# Side-chain substitutions in a nanobody against a DUF2442 protein

The target was a DUF2442 domain-containing protein from Hyphomicrobiales.

Target sequence: MKRPLHILTAEAVIPGVLKVVWSDGYEGIVDIRGLMKAGPVFKPLQDADYFRSVKVDAFGHSIYWGEEYAEDVDFGCDRLREMAEDQAALLAKAS

Starting nanobody, numbered sequentially along the chain: EVQLVESGGGTVQPGGSLRLSCEVSGTIGDFITAGWDRQAPGKQRELVATIDPKDKTDYADSVKGRFAISRDKDKNTVYLEMNNLKPEDTAVYYCDVILYNPDTHQASQSWGQGTQVTVSS

In silico complex, binder last:
């Protein structure tokens, strides 16, 4: 039996870059600056104050941005973890 | 701050029963999940049972049909009922919870100190 993975915390390190903690103890950096340049749906995240307002949903399944209800941009727990691990693996190959 | 206190452990003969309790204090957030893990001497910690906010439960194959996880929302307590206990169930049992803080929109995980369960003839 494996424990279902949850997001515990997500916080902005700099505009477009997150530090995320998962329920298995993994802490990872997720850089979405490339997505923010490439996709019009991500353009609102270029505002640094808006980016800092990132929230974890009430079930630990995703992170999202928005004022009163879940809005335009979110990332699921498993996708976010894949991004963190992929980016960390690229850095390890470059060293 | 959240604190977890396990109780109800002890020594029983094979085939016996125990009920573990995990009292959660200082809770200001919403329940996301709770679980019980166990660790036998010299072995890795393993997940035994989980329960979600809709009371959906899941179990390790080794305890399925013998163990039952439940909770009492009014007492902020999580239970593990253990029946037909076997020597291989001997371990320290730990409860854990993940709680969500609706003010910060972040979650936290907390672990208890553990309670010993010993099954011996």
């Amino acid at each position: 039996m494996k424990r279902p993975l949850h997001i515990l915390t997500a916080e902005a390190v700099i505009p477009g870059v997150l530090k995320v903690v998962w329920s298995d103890g993994y802490e990872g950096i997720v850089d979405i600056r490339g997505l923010m340049k490439a996709g019009p749906v991500f353009k609102p995240l270029q505002d640094a104050d808006y980016f800092r307002s990132v929230k974890v949903d009430a079930f630990g399944h995703s992170i999202y941005w928005g004022e009163e209800y879940a809005e335009d941009v979110d990332f699921g727990c498993d996708r976010l973890r894949e991004m963190a691990e992929d980016q960390a693996a690229l850095l390890a190959k470059a060293s | 701050e959240v604190q977890l206190v396990e109780s109800g452990g002890g020594t029983v003969q094979p085939g016996g029963s125990l009920r573990l309790s995990c009292e959660v204090s200082g809770t200001i957030g919403d329940f996301i999940t709770a679980g019980w893990d166990r660790q036998a001497p010299g072995k890795q910690r393993e997940l035994v049972a989980t329960i979600d906010p809709k009371d959906k439960t899941d179990y390790a194959d080794s305890v399925k049909g013998r163990f039952a996880i439940s909770r009492d929302k009014d007492k902020n307590t999580v239970y593990l009922e253990m029946n037909n206990l076997k020597p291989e169930d001997t371990a320290v049992y730990y409860c854990d919870v993940i709680l969500y803080n609706p003010d910060t929109h972040q979650a936290s995980q907390s672990w208890g100190q553990g309670t010993q369960v010993t099954v011996s003839s």

All structures and effects on binding described here were computed predictions, not laboratory measurements.

## 1. Mutant I98N

The substitution I98N, in CDR3 of the starting nanobody, was predicted to diminish binding severely. In the parent, I98 lay against target H6 and L8, whereas the mutant could not be placed reliably on the target. Asparagine is close to isoleucine in size, but its amide needs hydrogen-bond partners and makes a poor neighbor for a leucine. The result suggested that this position required a nonpolar side chain, and I98 was retained.

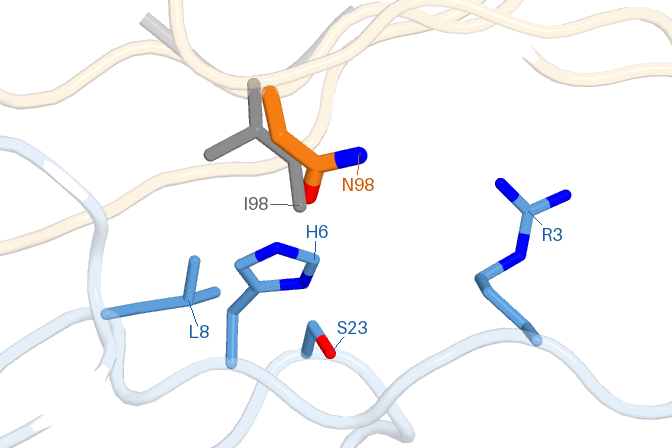
I98N laid onto the parent's pose near target R3, H6, L8 and S23, with the old side chain gray, the new one orange and target residues blue. Here and below, any dashes link polar atoms that lie close in one sampled model; the text follows the consensus of the predictions, so the two can differ.

## 2. Mutant H105I

The CDR3 mutant H105I was predicted to bind far worse than the parent. H105 had rested against target K55 while its backbone formed a hydrogen bond with the backbone of target V56. With isoleucine, no dependable complex emerged. Isoleucine can still make backbone hydrogen bonds, so the difficulty probably lay in its shape: a branched side chain may have fitted less well than a flat ring along the lysine. The starting design remained the parent.

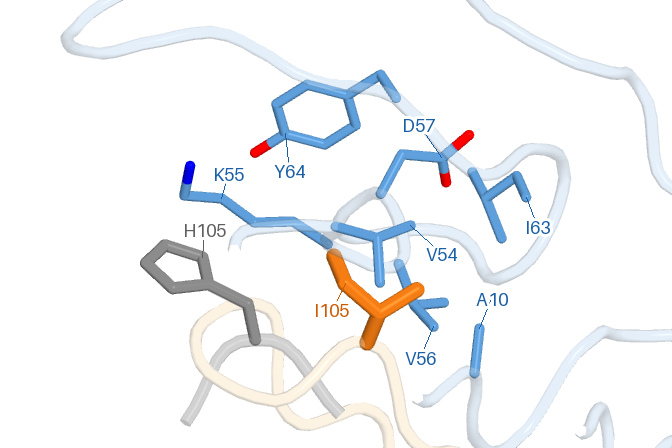
H105I laid onto the parent's pose, with target K55, V56 and Y64 among the residues drawn.

## 3. Mutant Q109H

Q109H, farther along CDR3, was predicted to boost binding. The parent's glutamine only grazed target R3, L8 and S23. The histidine settled against L8 and made a hydrogen bond to the backbone of S23. An imidazole ring offers both a flat face and polar nitrogens, which plausibly suited a site where a nonpolar side chain lay beside an available backbone group. This mutant became the parent.

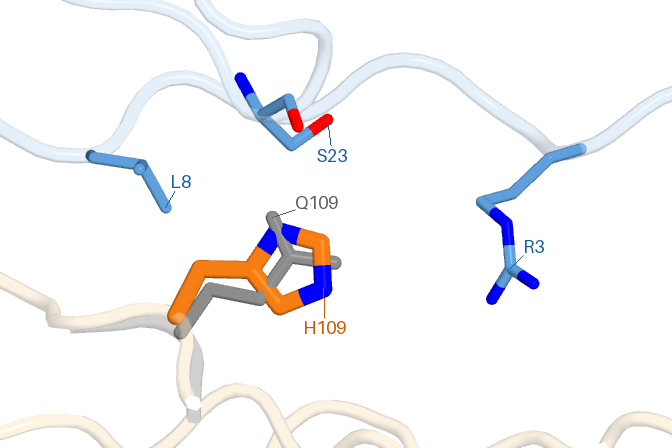
Q109H with target R3, L8 and S23.

## 4. Mutant Y100E

A large loss of binding was predicted for Y100E in CDR3. The tyrosine had stretched across target V56, D57 and A58 and made a hydrogen bond to the V56 backbone. The glutamate mutant had no well-defined binding position. It gave up a broad aromatic surface and would have brought a negative charge near target D57, and either change could have been responsible. The parent kept Y100.

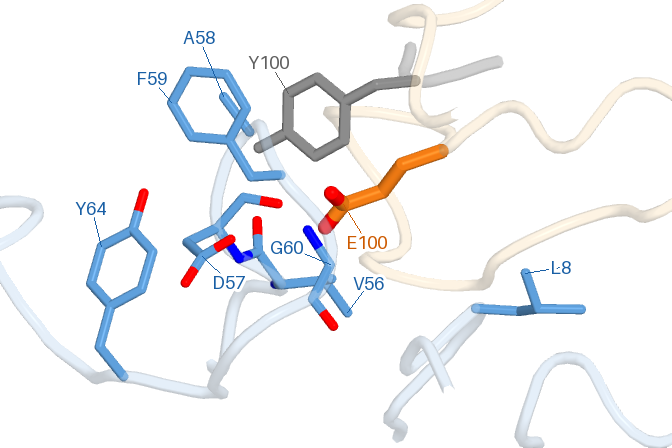
Y100E laid onto the parent's pose, with target V56, D57 and A58 among the residues drawn.

## 5. Mutant A34S

With A34S in CDR1, the nanobody was predicted to bind better. Neither alanine nor serine made lasting contact with the target, but elsewhere in the mutant, framework residues L47 and W111 gained contacts with target K2 and R3, respectively. The added hydroxyl may have adjusted how the nanobody met the target's N-terminus, although the contacts gave no direct explanation. A34S was carried forward alongside Q109H.

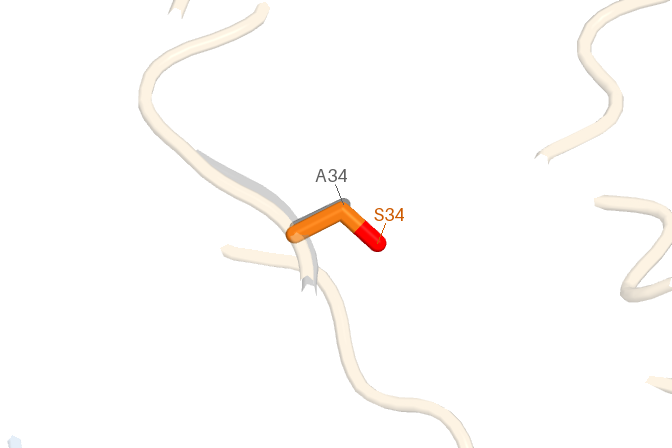
A34S, with no target residue close enough to be drawn.

## 6. Mutant H105P

Placing proline in CDR3, as H105P, was predicted to diminish binding sharply. The histidine's contact with target K55 and its backbone pairing with target V56 gave way to an uncertain binding arrangement. Proline lacks an amide hydrogen and restricts backbone geometry, so it could have disrupted that pairing. Like the isoleucine tried earlier, it also offered no aromatic face to the lysine. The substitution was discarded.

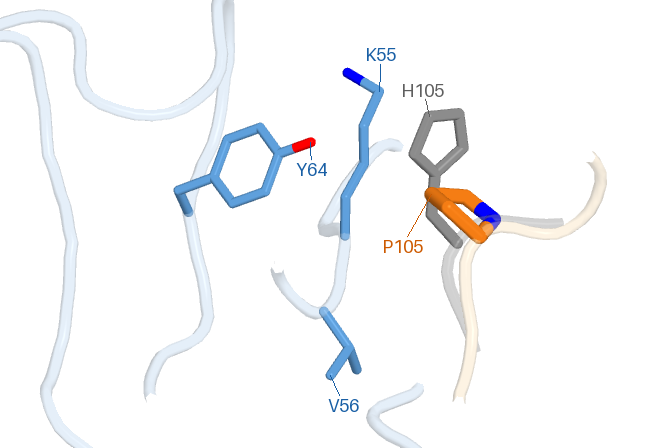
H105P with target K55, V56 and Y64.

## 7. Mutant T33W/H105Y/H109Q

The combination of T33W in CDR1 with H105Y and H109Q in CDR3 was predicted to boost binding. T33 had touched only target H6, while the larger tryptophan reached P4 as well, a reasonable match because indole rings stack well against proline. Y105 preserved the histidine's contact with target K55 and its backbone bond to V56.

H109Q restored the original residue, but the glutamine now lay against target L8 and S23 and kept the hydrogen bond to the S23 backbone. That bond therefore did not require histidine. Nanobody L47 lost its contact with target K2. The gain could not be assigned to any one substitution, and all three passed into the new parent together with A34S.

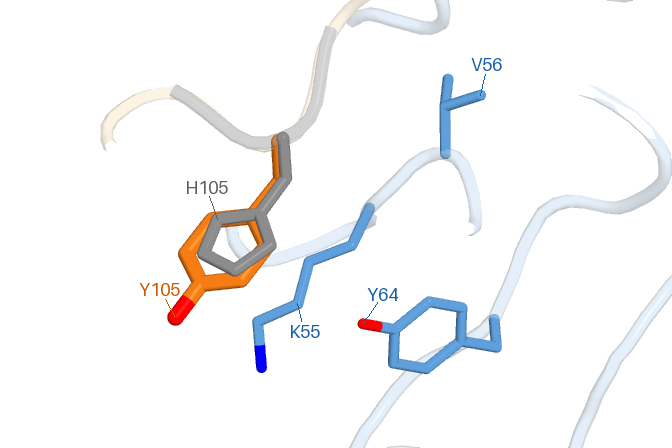
The H105Y substitution with target K55, V56 and Y64.

## 8. Mutant I32N

Binding was predicted to be much worse after the CDR1 substitution I32N. Isoleucine had nestled among target H6, A58 and F59. Asparagine replaced these contacts with a hydrogen bond to the A58 backbone, and neighboring W33 gained one to target H6. Meanwhile, nanobody I98 lost touch with H6, and Q109 lost its bond to target S23. The new polar interactions apparently could not repay the loss of close nonpolar contact, so I32 stayed.

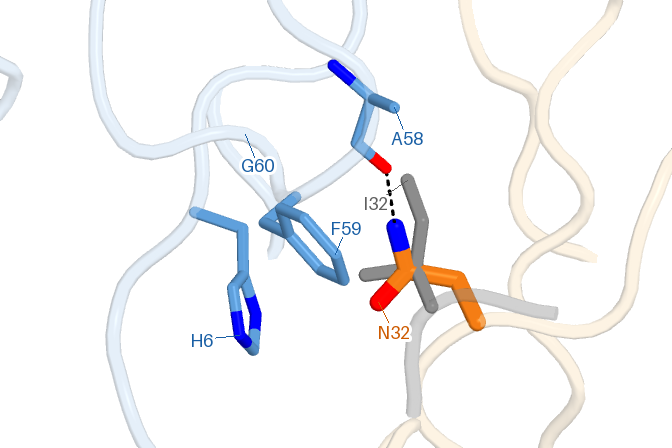
I32N with target H6, A58, F59 and G60.

## 9. Mutant I98F/Y105G/A107L

Together, the CDR3 substitutions I98F, Y105G and A107L were predicted to diminish binding greatly. In the parent, I98 met target H6 and L8, Y105 met K55, and A107 sat against L8 while pairing with its backbone. The mutant yielded no trustworthy complex. Phenylalanine and leucine added bulk around target L8, while glycine removed a ring and would have loosened the loop. Any of these might have been harmful, and none was carried forward.

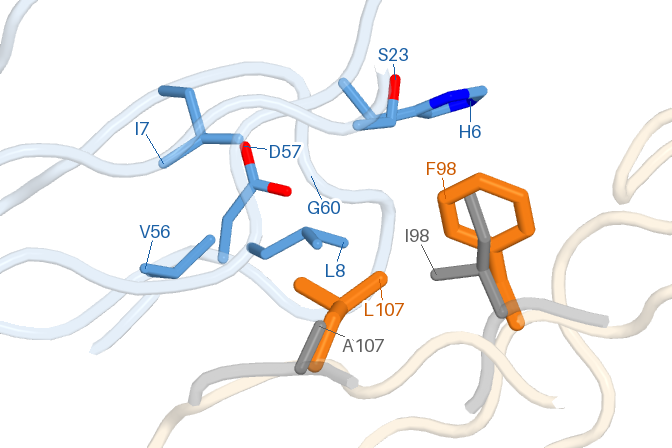
A107L and I98F, with target H6, I7 and L8 among the residues drawn.

## 10. Mutant Q109V

The CDR3 mutant Q109V was predicted to bind worse. Valine still touched target L8 but lost the glutamine's contact with S23 and the hydrogen bond to its backbone. A new contact between nanobody W33 and target R3 did not make up the difference. Since both glutamine and histidine had been able to form that bond, the position seemed to favor a polar group with enough reach. The parent was unchanged.

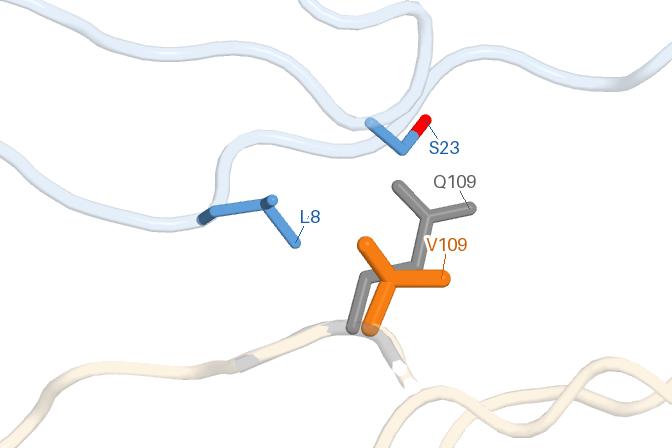
Q109V with target L8 and S23.

## 11. Mutant T50Q

T50Q in CDR2 was predicted to leave binding essentially unchanged. The parent's threonine merely brushed target M1, whereas the longer glutamine contacted both M1 and P4. The extra contact may have been offset by the cost of ordering a flexible, polar side chain against nonpolar partners. Touching more of the target was not in itself an improvement, and T50 was kept.

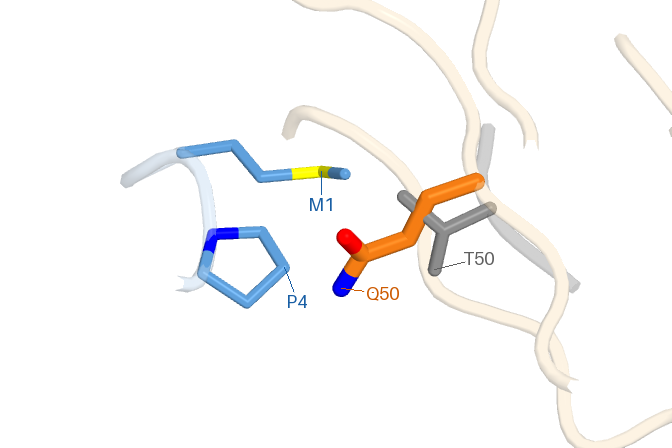
T50Q with target M1 and P4.

## 12. Mutant K54D

The charge reversal K54D, also in CDR2, had no appreciable predicted effect on binding. Neither the lysine nor the aspartate engaged the target consistently. The position probably faced solvent, where either charge could be accommodated. The substitution was not adopted.

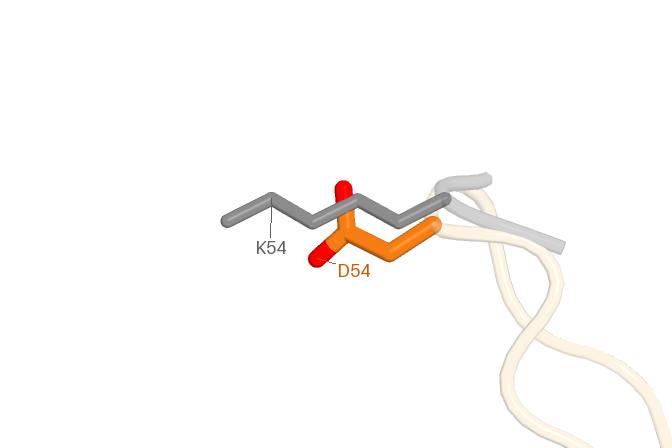
K54D, with no target residue near enough to be shown.

## 13. Mutant A107Y

Introducing A107Y into CDR3 was predicted to make the nanobody bind far worse. Alanine had fitted against target L8 and shared a backbone hydrogen bond with it, but the tyrosine mutant found no convincing position on the target. Backbone pairing holds two chains close together and can leave little room for a side chain. Crowding was thus a likely cause, consistent with the earlier mutant containing A107L. Alanine was retained.

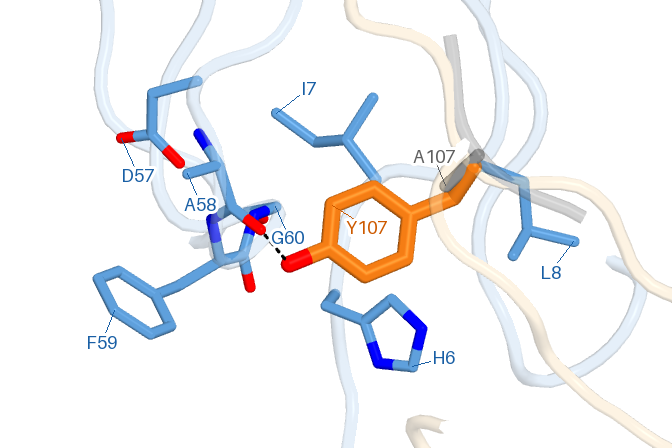
A107Y, with target H6, I7, L8 and F59 among the residues drawn.

## 14. Mutant W33V/P53T/D96G

A steep fall in binding was predicted when W33V in CDR1, P53T in CDR2 and D96G in CDR3 were combined. Valine kept the tryptophan's contact with target H6 but no longer reached P4. Threonine only skimmed target F59, against which the proline had rested, and glycine abolished the aspartate's salt bridge with target R3. Nanobody W111 also lost contact with R3, as did Q109 with the side of target S23. Each substitution weakened a different interaction, so their shares of the loss could not be separated. The parent stood.

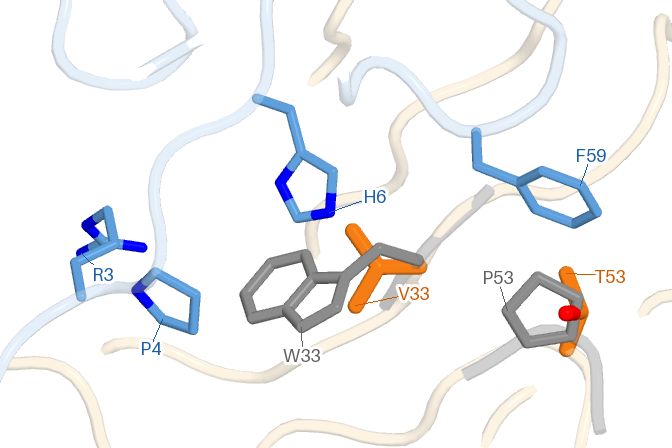
W33V and P53T with target R3, P4, H6 and F59.

## 15. Mutant Y59F

The CDR2 mutant Y59F was predicted to bind about as well as the parent. Tyrosine and phenylalanine alike made only glancing contact with target M1. The hydroxyl of this peripheral residue appeared to contribute little, and removing it brought no advantage. The nanobody kept Y59.

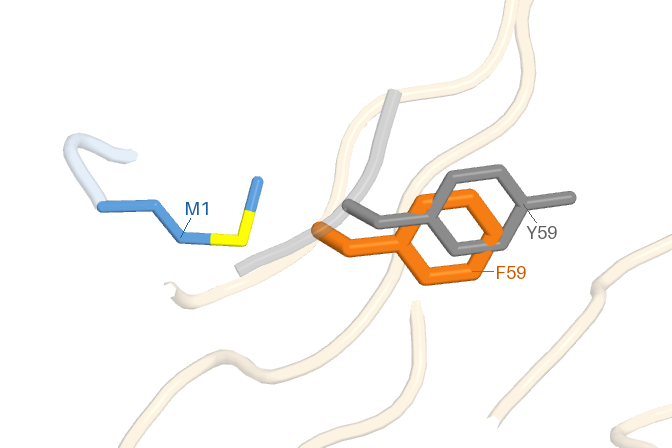
Nanobody substitution Y59F with target M1.

## 16. Mutant Y59I/A107V/Q109N

Y59I in CDR2, combined with A107V and Q109N in CDR3, was predicted to diminish binding markedly. I59 remained at the fringe of target M1, and V107 kept both the contact and the backbone bond with target L8. N109 still touched L8 and bonded to the target S23 backbone, although it no longer lay against that serine.

The larger changes occurred nearby. Nanobody I98 lost target L8, and Y100 lost both its contact and its hydrogen bond with target V56, while W33 gained a contact with target R3. Extra bulk at position 107 may have displaced its neighbors, in keeping with A107Y, but valine was never tested alone. The mutant was set aside.

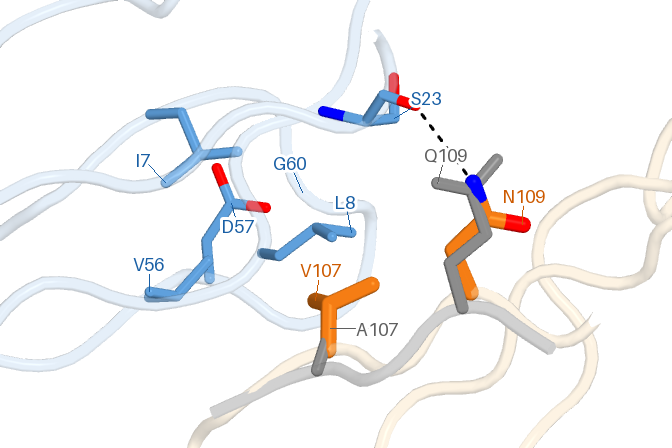
A107V and Q109N, with target L8, S23 and V56 among the residues drawn.

## 17. Mutant Y105F

Predicted binding was about the same with Y105F in CDR3. Phenylalanine maintained the contact with target K55 and the backbone bond to V56, although nanobody W111 lost touch with target R3. The tyrosine hydroxyl thus seemed dispensable. Histidine, tyrosine and phenylalanine had all been tolerated here, unlike isoleucine and proline, which pointed to the aromatic ring as the useful feature. The parent kept Y105.

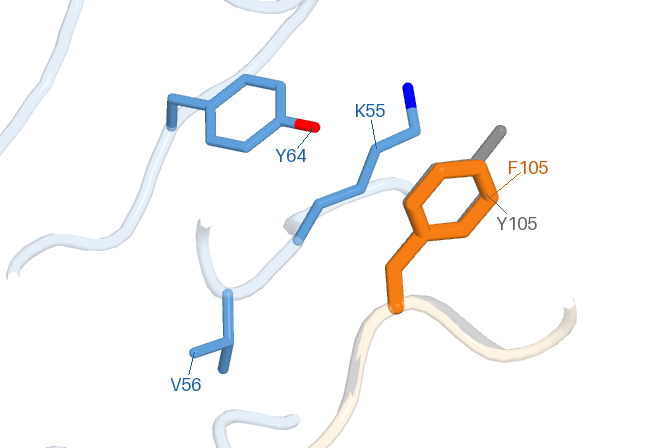
Y105F with target K55, V56 and Y64.

## The best design and what the target favored

The best design was mutant 7, which differed from the start by T33W, A34S and H105Y. It was predicted to bind far better than the starting nanobody, and its interface was modelled with confidence.

Final sequence: EVQLVESGGGTVQPGGSLRLSCEVSGTIGDFIWSGWDRQAPGKQRELVATIDPKDKTDYADSVKGRFAISRDKDKNTVYLEMNNLKPEDTAVYYCDVILYNPDTYQASQSWGQGTQVTVSS

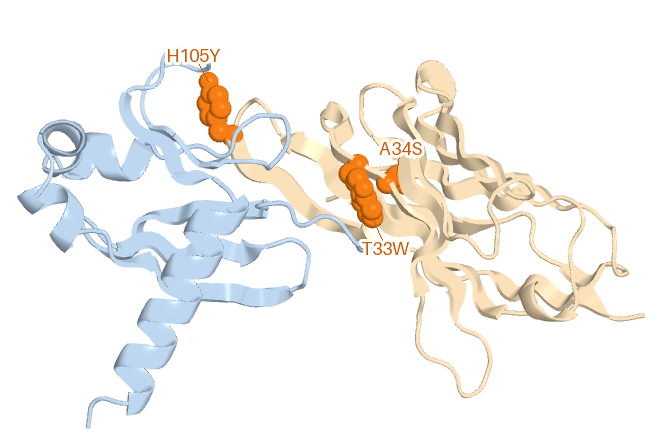
The final complex, with the target pale blue, the nanobody pale orange and the side chains that differ from the start shown as orange spheres.

The predictions favored a CDR3 that hydrogen-bonded to the target's backbone, through Y100 and Y105 at target V56, Q106 at A10, A107 at L8 and Q109 at S23. The preferred side chains were tyrosine at nanobody position 100, an aromatic ring at 105, a small alanine at 107, and glutamine or histidine at 109. Nonpolar I32 and I98 covered the target patch formed by H6, L8, A58 and F59. The best design also used W33 against target P4 and H6, P53 against F59, and acidic D37 and D96 against R3, though these were not tested individually. Serine was favored at nanobody position 34, apparently for an indirect effect, while the single substitutions at 50, 54 and 59 made little difference.

The predictions argued against polar replacements for the nanobody's I32 and I98, a negative charge at 100, loss of the aromatic ring at 105, added bulk at 107, and a short nonpolar side chain at 109.